# Antibody mutations at the surface of FliS

The target was flagellar protein FliS from Sporosarcina: MDVKKAAERYQQTNYATLSTIEYVLLLLNECLRYVDIAETAIRTEHKEELYEYISKTQHLLFELMAATNTQLEEGKRLSSFYAYLNQCLVGVRLNKEPEILEMVTQHFVDLIESWEVAKQKGRIEKYTTPWI

The starting antibody Fv, numbered sequentially along each chain, was: VH: EVQLQESGPSLVKPSQTLSLTCSVTGDSKRRNRWSWIRKFPGNKLEYMGYISIAGITGYHPSLKSRISITRDTSKNQHYLQLSSVTTEDTATYYCANRNFDYWGEGTLVTVSA VL: DIVLTQSPATLSVTPGDSVSLSCRASQSIILDLHWYQQKSHESPRLLIKYTKFTQSGIPSRFSGSGSGTDFTLSINSVETEDFGMYFCQQWNNSLVTFGGGTKLEIK

This is the structural model for those sequences.
Amino acid sequence: MDVKKAAERYQQTNYATLSTIEYVLLLLNECLRYVDIAETAIRTEHKEELYEYISKTQHLLFELMAATNTQLEEGKRLSSFYAYLNQCLVGVRLNKEPEILEMVTQHFVDLIESWEVAKQKGRIEKYTTPWI
Amino acid sequence: EVQLQESGPSLVKPSQTLSLTCSVTGDSKRRNRWSWIRKFPGNKLEYMGYISIAGITGYHPSLKSRISITRDTSKNQHYLQLSSVTTEDTATYYCANRNFDYWGEGTLVTVSA
Amino acid sequence: DIVLTQSPATLSVTPGDSVSLSCRASQSIILDLHWYQQKSHESPRLLIKYTKFTQSGIPSRFSGSGSGTDFTLSINSVETEDFGMYFCQQWNNSLVTFGGGTKLEIK
Repeated sequence: MDVKKAAERYQQTNYATLSTIEYVLLLLNECLRYVDIAETAIRTEHKEELYEYISKTQHLLFELMAATNTQLEEGKRLSSFYAYLNQCLVGVRLNKEPEILEMVTQHFVDLIESWEVAKQKGRIEKYTTPWI
Repeated sequence: EVQLQESGPSLVKPSQTLSLTCSVTGDSKRRNRWSWIRKFPGNKLEYMGYISIAGITGYHPSLKSRISITRDTSKNQHYLQLSSVTTEDTATYYCANRNFDYWGEGTLVTVSA
Repeated sequence: DIVLTQSPATLSVTPGDSVSLSCRASQSIILDLHWYQQKSHESPRLLIKYTKFTQSGIPSRFSGSGSGTDFTLSINSVETEDFGMYFCQQWNNSLVTFGGGTKLEIK
């Protein structure tokens, strides 16, 4: 499943503002940080921190879903992908498999790269497009 | 397991461009952001900037007018160029991955007339 | 920009002493603080990730604590192999910053 393609298609069909792009990046970067903390906790056998940071990541995934325009088909696909990541995190709470967290981490990295490209395009437009 | 190795000239004259290569081996599956860091003779570390897999760069504000980070994905290499160097750019230069789990061995670059 | 201020700049000790190295952030970074050791002619080595998670292969005499803006690296009973530079580091948005370092040297 190629999360970058899903995110790119959503971005192409949803004319998001630069402030909206920056908000999504804020949430995604927090997700990445929390998942990295959770992965570190599982490898160092800190179960309390593992559960805490999985829960924090799941909360942010719900915020990402809420920020996604699901009236668009590409928005439905992206929201479904966030739900899939949440299911992966539920599985980690039960089975404590660090490989699943590594996969989730890579997905957040891919999402962040996609949204950073969109941000860069928005920044260029802001600097080169005259005000109305 | 990832290995990083810096290479390039060890001596550069003032006003010239410092050019370094970071070669990455051992793990082509993990997508990463690659960073350049330098350590000055007084043991001070400075984060210089990064390049992502998609080619997005971010640079330290103090270097933004002089720095360029590029990549060649087919060779698994990243490149640092620092223009208009002075003796204050004398440092050991490192490349590292996104999480700083892996660092190169570092290469000392001396800027001297 | 988040500024990391390490103190002291130099710490002279005898092997067997216990020491604490300080890192202060200019604004809250919660737990996003990491500690590195760098010995002469070596690359930096990650000791502690996210304030307190000691990495695999790091001796148990190393520990980290703190939160928010004030962070501490503790070394219980310093050994001769521990002398060198210690750096704190944080990640914020798109750029990384390092503390100025603390040199741990033999008295």

Every structure and binding outcome here was computed rather than measured.

## Around FliS Arg33 and Glu113

The first candidate combined VH p.Ile53His with VL p.Tyr50Arg and p.Trp91Tyr. In a word, predicted binding was worse. VL Tyr50, in CDR-L2, had rested against FliS Asp36 and Ile37, hydrogen-bonding to Asp36. Arginine reached FliS Glu49 and Tyr53 but left Asp36 and sat near positive Arg33, a possible source of repulsion. The other mutated residues made little contact.

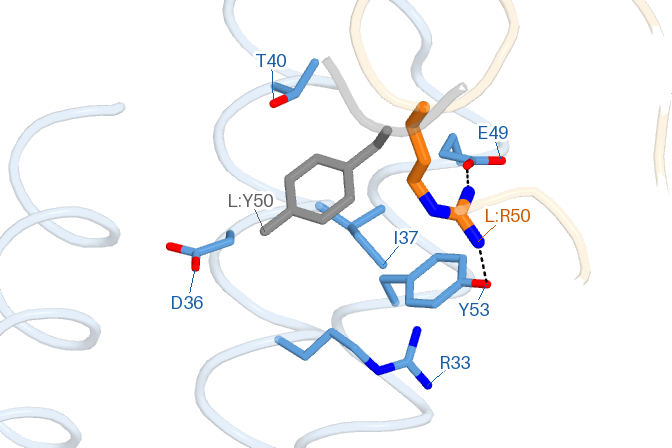
VL p.Tyr50Arg near FliS Arg33, Asp36 and Glu49, with the old side chain gray, the new orange and the target blue. Each close-up shows one of several predicted models, with close polar atoms joined by dashes; the text goes by what most predictions agree on, which may be fewer bonds.

Set against the current lead, still the starting Fv, a candidate carrying VH p.Ala54Lys, VH p.Ile56Asn and VL p.Asp32Lys was predicted to be far inferior. No reliable complex emerged. VL Asp32 had formed a salt bridge with FliS Arg33, so reversing its charge was a plausible cause, though VH Ile56 had also supplied hydrophobic contact with FliS Val117.

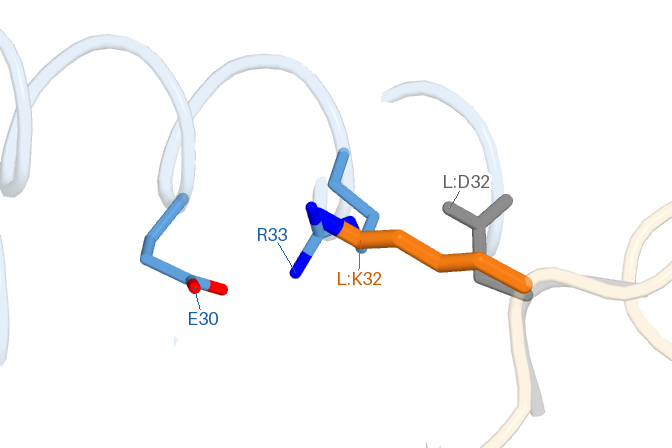
VL p.Asp32Lys, overlaid on the earlier pose, beside FliS Glu30 and Arg33.

Together, VH p.Ile53His, VL p.Leu31Ile and VL p.Thr54Tyr did not appreciably alter predicted binding. VL Ile31 added FliS Ile37 to leucine's contact with Tyr53, while the other two positions stayed peripheral.

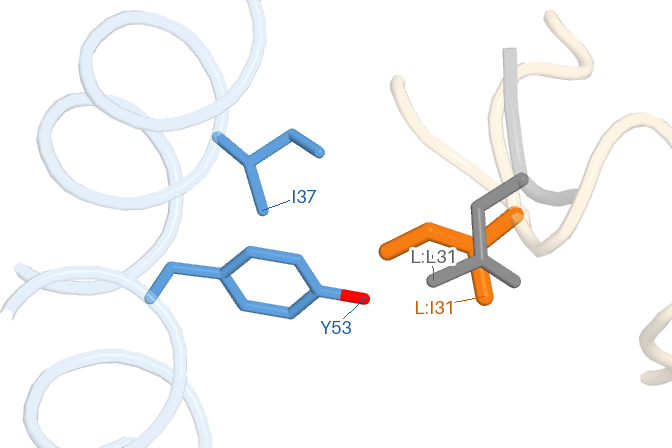
VL p.Leu31Ile beside FliS Ile37 and Tyr53.

With VH p.Ile53Asn and p.Ile56Leu, modelled binding stayed about where it was. VH Asn53 gained a backbone hydrogen bond to FliS Glu113, and VH Leu56 touched Glu116 as well as Val117. These additions brought no clear benefit, and the starting Fv remained the current lead.

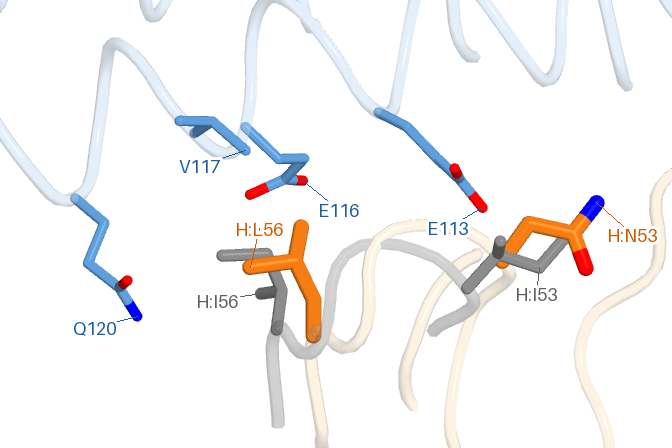
VH p.Ile53Asn and p.Ile56Leu near FliS Glu113, Glu116 and Val117.

When VH p.Ser52Arg and p.Phe100Leu were modelled, the complex was greatly destabilized. VH position 52, in CDR-H2, traded a hydrogen bond to FliS Glu113 for a salt bridge to Glu116, while position 100 made no lasting contact. The pose shifted and VH Arg31 lost its salt bridge to FliS Asp110, suggesting that the long arginine fitted poorly.

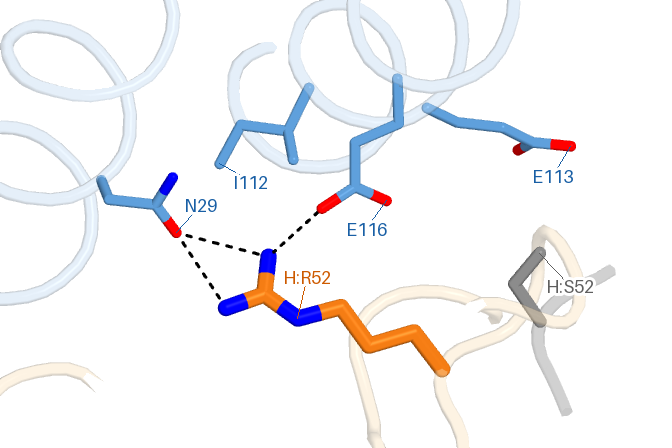
VH p.Ser52Arg near FliS Glu113 and Glu116.

## The FliS helix from Glu30 to Thr40

The prediction for VL p.Lys49Tyr with p.Tyr50His was, in short, much worse. No dependable pose was found. Framework residue VL Lys49 had paired with FliS Asp36 and touched Thr40, so these mutations disturbed neighboring partners of the same aspartate.

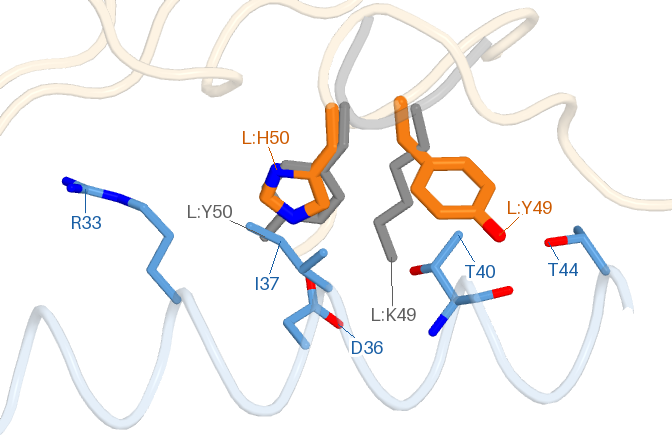
VL p.Lys49Tyr and p.Tyr50His, overlaid on the earlier pose, near FliS Asp36, Ile37 and Thr40.

Compared with the current lead, the VL p.Trp91Ser and p.Asn92Arg candidate showed superior predicted binding. In CDR-L3, Asn92 had lacked a stable partner. Arginine formed a salt bridge with FliS Glu30 and a backbone hydrogen bond with Arg33, apparently outweighing the nearby like charge. Position 91 only grazed Arg33, before and after. FliS Asp36 exchanged its polar bonds to VL Lys49 and Tyr50 for a salt bridge with VH Arg98, but that also occurred in unimproved candidates. Both mutations were kept.

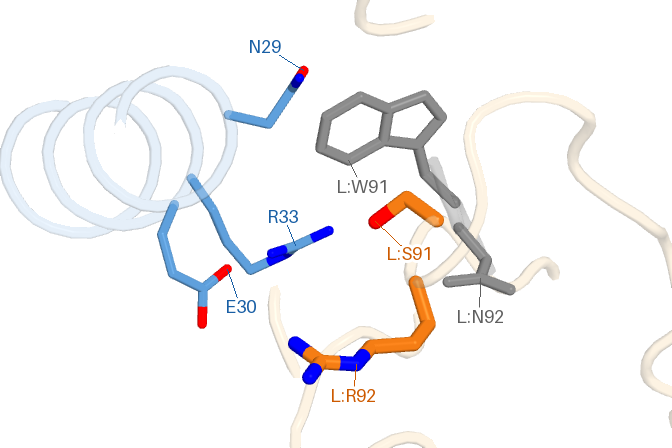
VL p.Trp91Ser and p.Asn92Arg near FliS Glu30 and Arg33.

In this new lead, VH p.Ile53Val with VL p.Tyr50Gly sharply reduced predicted binding. VH position 53 remained marginal, whereas glycine gave up tyrosine's packing against FliS Asp36 and Ile37. Since the hydrogen bond was already gone, the ring's bulk probably mattered in itself.

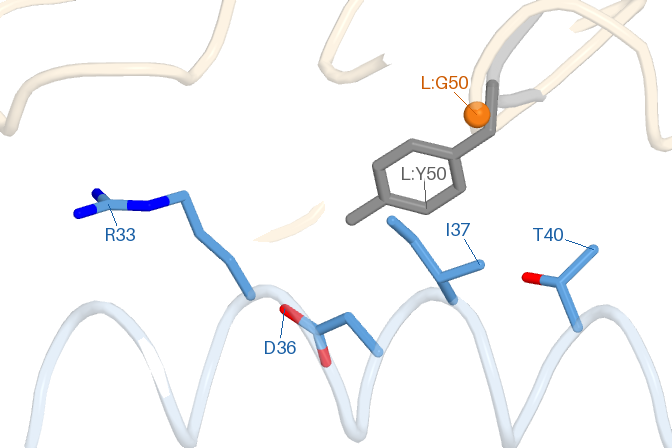
VL p.Tyr50Gly near FliS Asp36 and Ile37.

For VH p.Asn99Asp with VL p.Asp32Ser, expected binding got much worse. No credible pose was obtained. Serine could not replace the VL Asp32 salt bridge to FliS Arg33, and VH Asp99, in CDR-H3, would have put negative charge near FliS Asp36. Either could have been responsible.

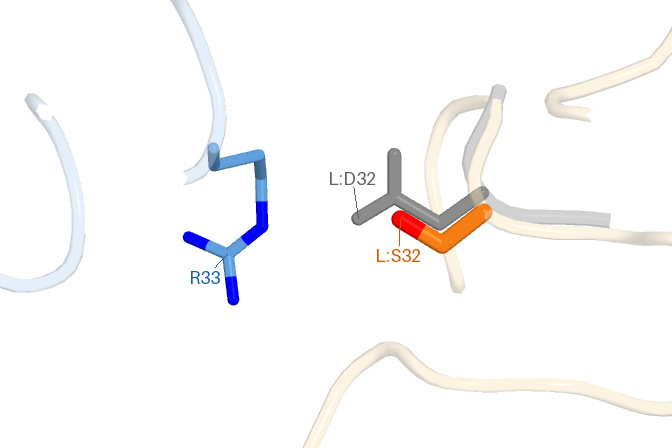
VL p.Asp32Ser, overlaid on the earlier pose, beside FliS Arg33.

Modelling VH p.Asn99Asp with VL p.Tyr50Leu severely destabilized the complex. Again the pose was uncertain. Leucine may have been a poor substitute for the flat ring over FliS Asp36 and Ile37, but the recurring VH aspartate prevented a clean attribution.

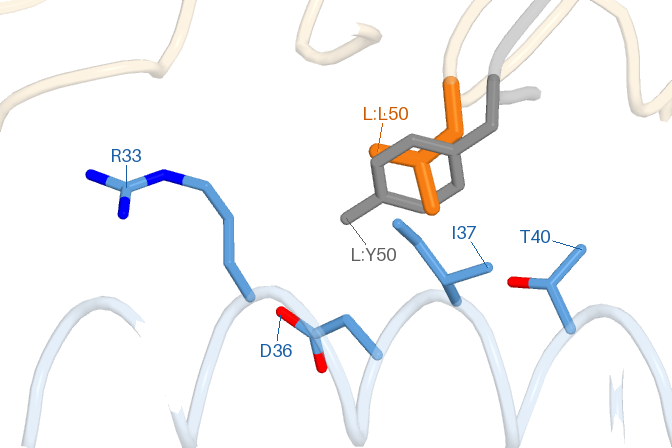
VL p.Tyr50Leu near FliS Asp36, Ile37 and Thr40.

## The FliS helix from Val109 to Glu116

The computed verdict on VH p.Ser52Phe, VH p.Asn99Leu and VL p.Ser94Lys was, in a word, better. VH Phe52 replaced serine's hydrogen bond with packing against FliS Val109, Ile112 and Glu113, a largely hydrophobic patch suited to a ring. The backbones of VH Gly55 and Ile56 gained hydrogen bonds to Glu113. VL position 94, previously unengaged, formed a salt bridge with FliS Glu116, while VH position 99 still only brushed Asp36. All three mutations entered the current lead.

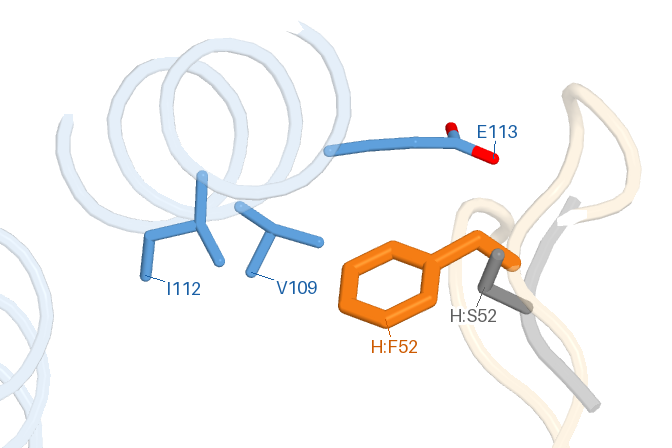
VH p.Ser52Phe against FliS Val109, Ile112 and Glu113.

## FliS Glu113 and the opposite flank

Against that lead, a candidate with VH p.Arg30Tyr, VH p.Phe52Leu and VL p.Phe53Leu was computed to bind far more weakly. VH Leu52 lost FliS Val109 and Ile112, and the new backbone bonds to Glu113 disappeared. VL Leu53 kept FliS Thr40, His46 and Glu49 but lost Ala41. VH Tyr30 merely skimmed the target. The leucines apparently covered less surface than the rings.

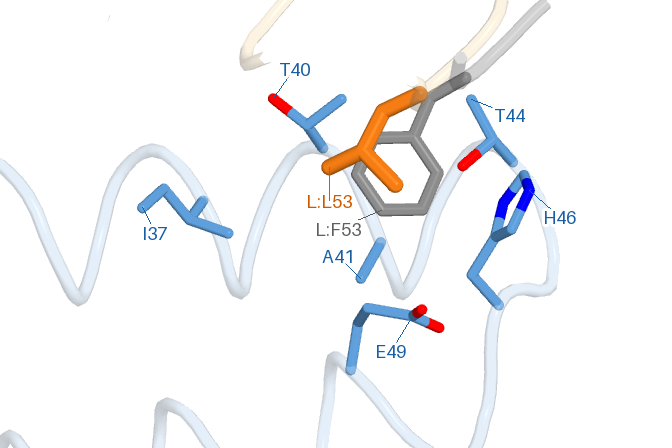
VL p.Phe53Leu near FliS Thr40, Ala41, His46 and Glu49.

VH p.Ala54Lys with VL p.Leu31Val boosted predicted binding, and both were retained. VH Lys54 preserved alanine's packing and backbone bond to FliS Glu113 and added contact with Lys4, despite their like charges. VL position 31 stayed marginal to FliS Tyr53. The contacts did not clearly explain the gain, but VH Lys54 now seemed an unlikely culprit in the second candidate.

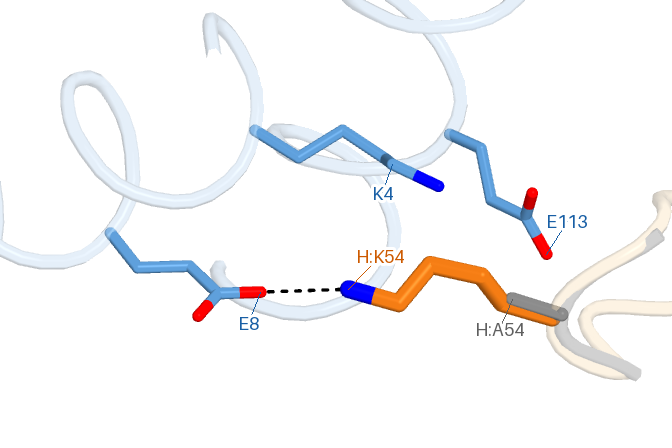
VH p.Ala54Lys near FliS Lys4, Glu8 and Glu113.

With VH p.Phe100Leu and VL p.Ile30Asp, modelled binding got better, and both were kept. In CDR-L1, Ile30 had scarcely reached FliS Arg33, whereas aspartate formed a salt bridge with it. VH position 100 again made no lasting contact, so charge pairing was the likelier explanation.

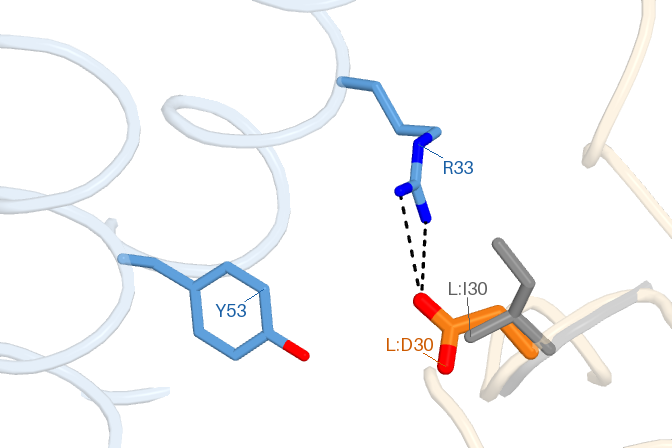
VL p.Ile30Asp near FliS Arg33 and Tyr53.

## The whole interface

This candidate was the best overall, with predicted binding far above that of the starting Fv: VH: EVQLQESGPSLVKPSQTLSLTCSVTGDSKRRNRWSWIRKFPGNKLEYMGYIFIKGITGYHPSLKSRISITRDTSKNQHYLQLSSVTTEDTATYYCANRLLDYWGEGTLVTVSA VL: DIVLTQSPATLSVTPGDSVSLSCRASQSIDVDLHWYQQKSHESPRLLIKYTKFTQSGIPSRFSGSGSGTDFTLSINSVETEDFGMYFCQQSRNKLVTFGGGTKLEIK

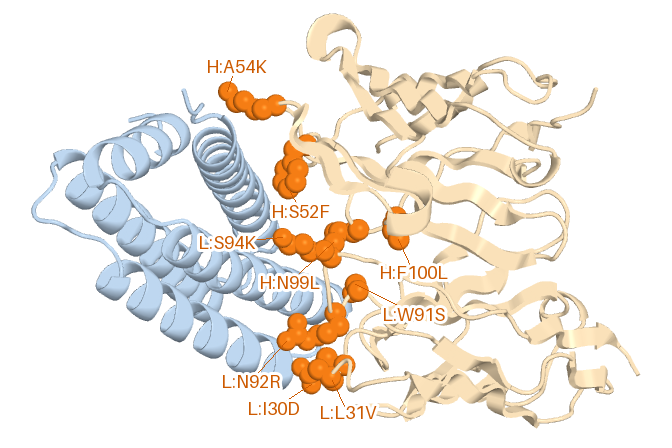
The final complex, with FliS pale blue, the Fv pale orange and mutated side chains as orange spheres.

The predictions favored aromatic rings at VH 52, over FliS Val109 and Ile112; at VL 50, over Asp36 and Ile37; and at VL 53, around Thr40 and Ala41. They also favored complementary charges: VL Asp30 and Asp32 facing FliS Arg33, and VL Arg92, VL Lys94, VL Lys52 and VH Arg98 facing FliS Glu30, Glu116, Glu49 and Asp36, respectively. The CDR-H2 backbone held FliS Glu113.

Although no mutation was tested alone, the predictions argued against replacing those rings, removing the VL Asp32 charge, or introducing aspartate at VH 99 or arginine at VH 52. A new salt bridge accompanied improvement when the existing packing and pose were preserved.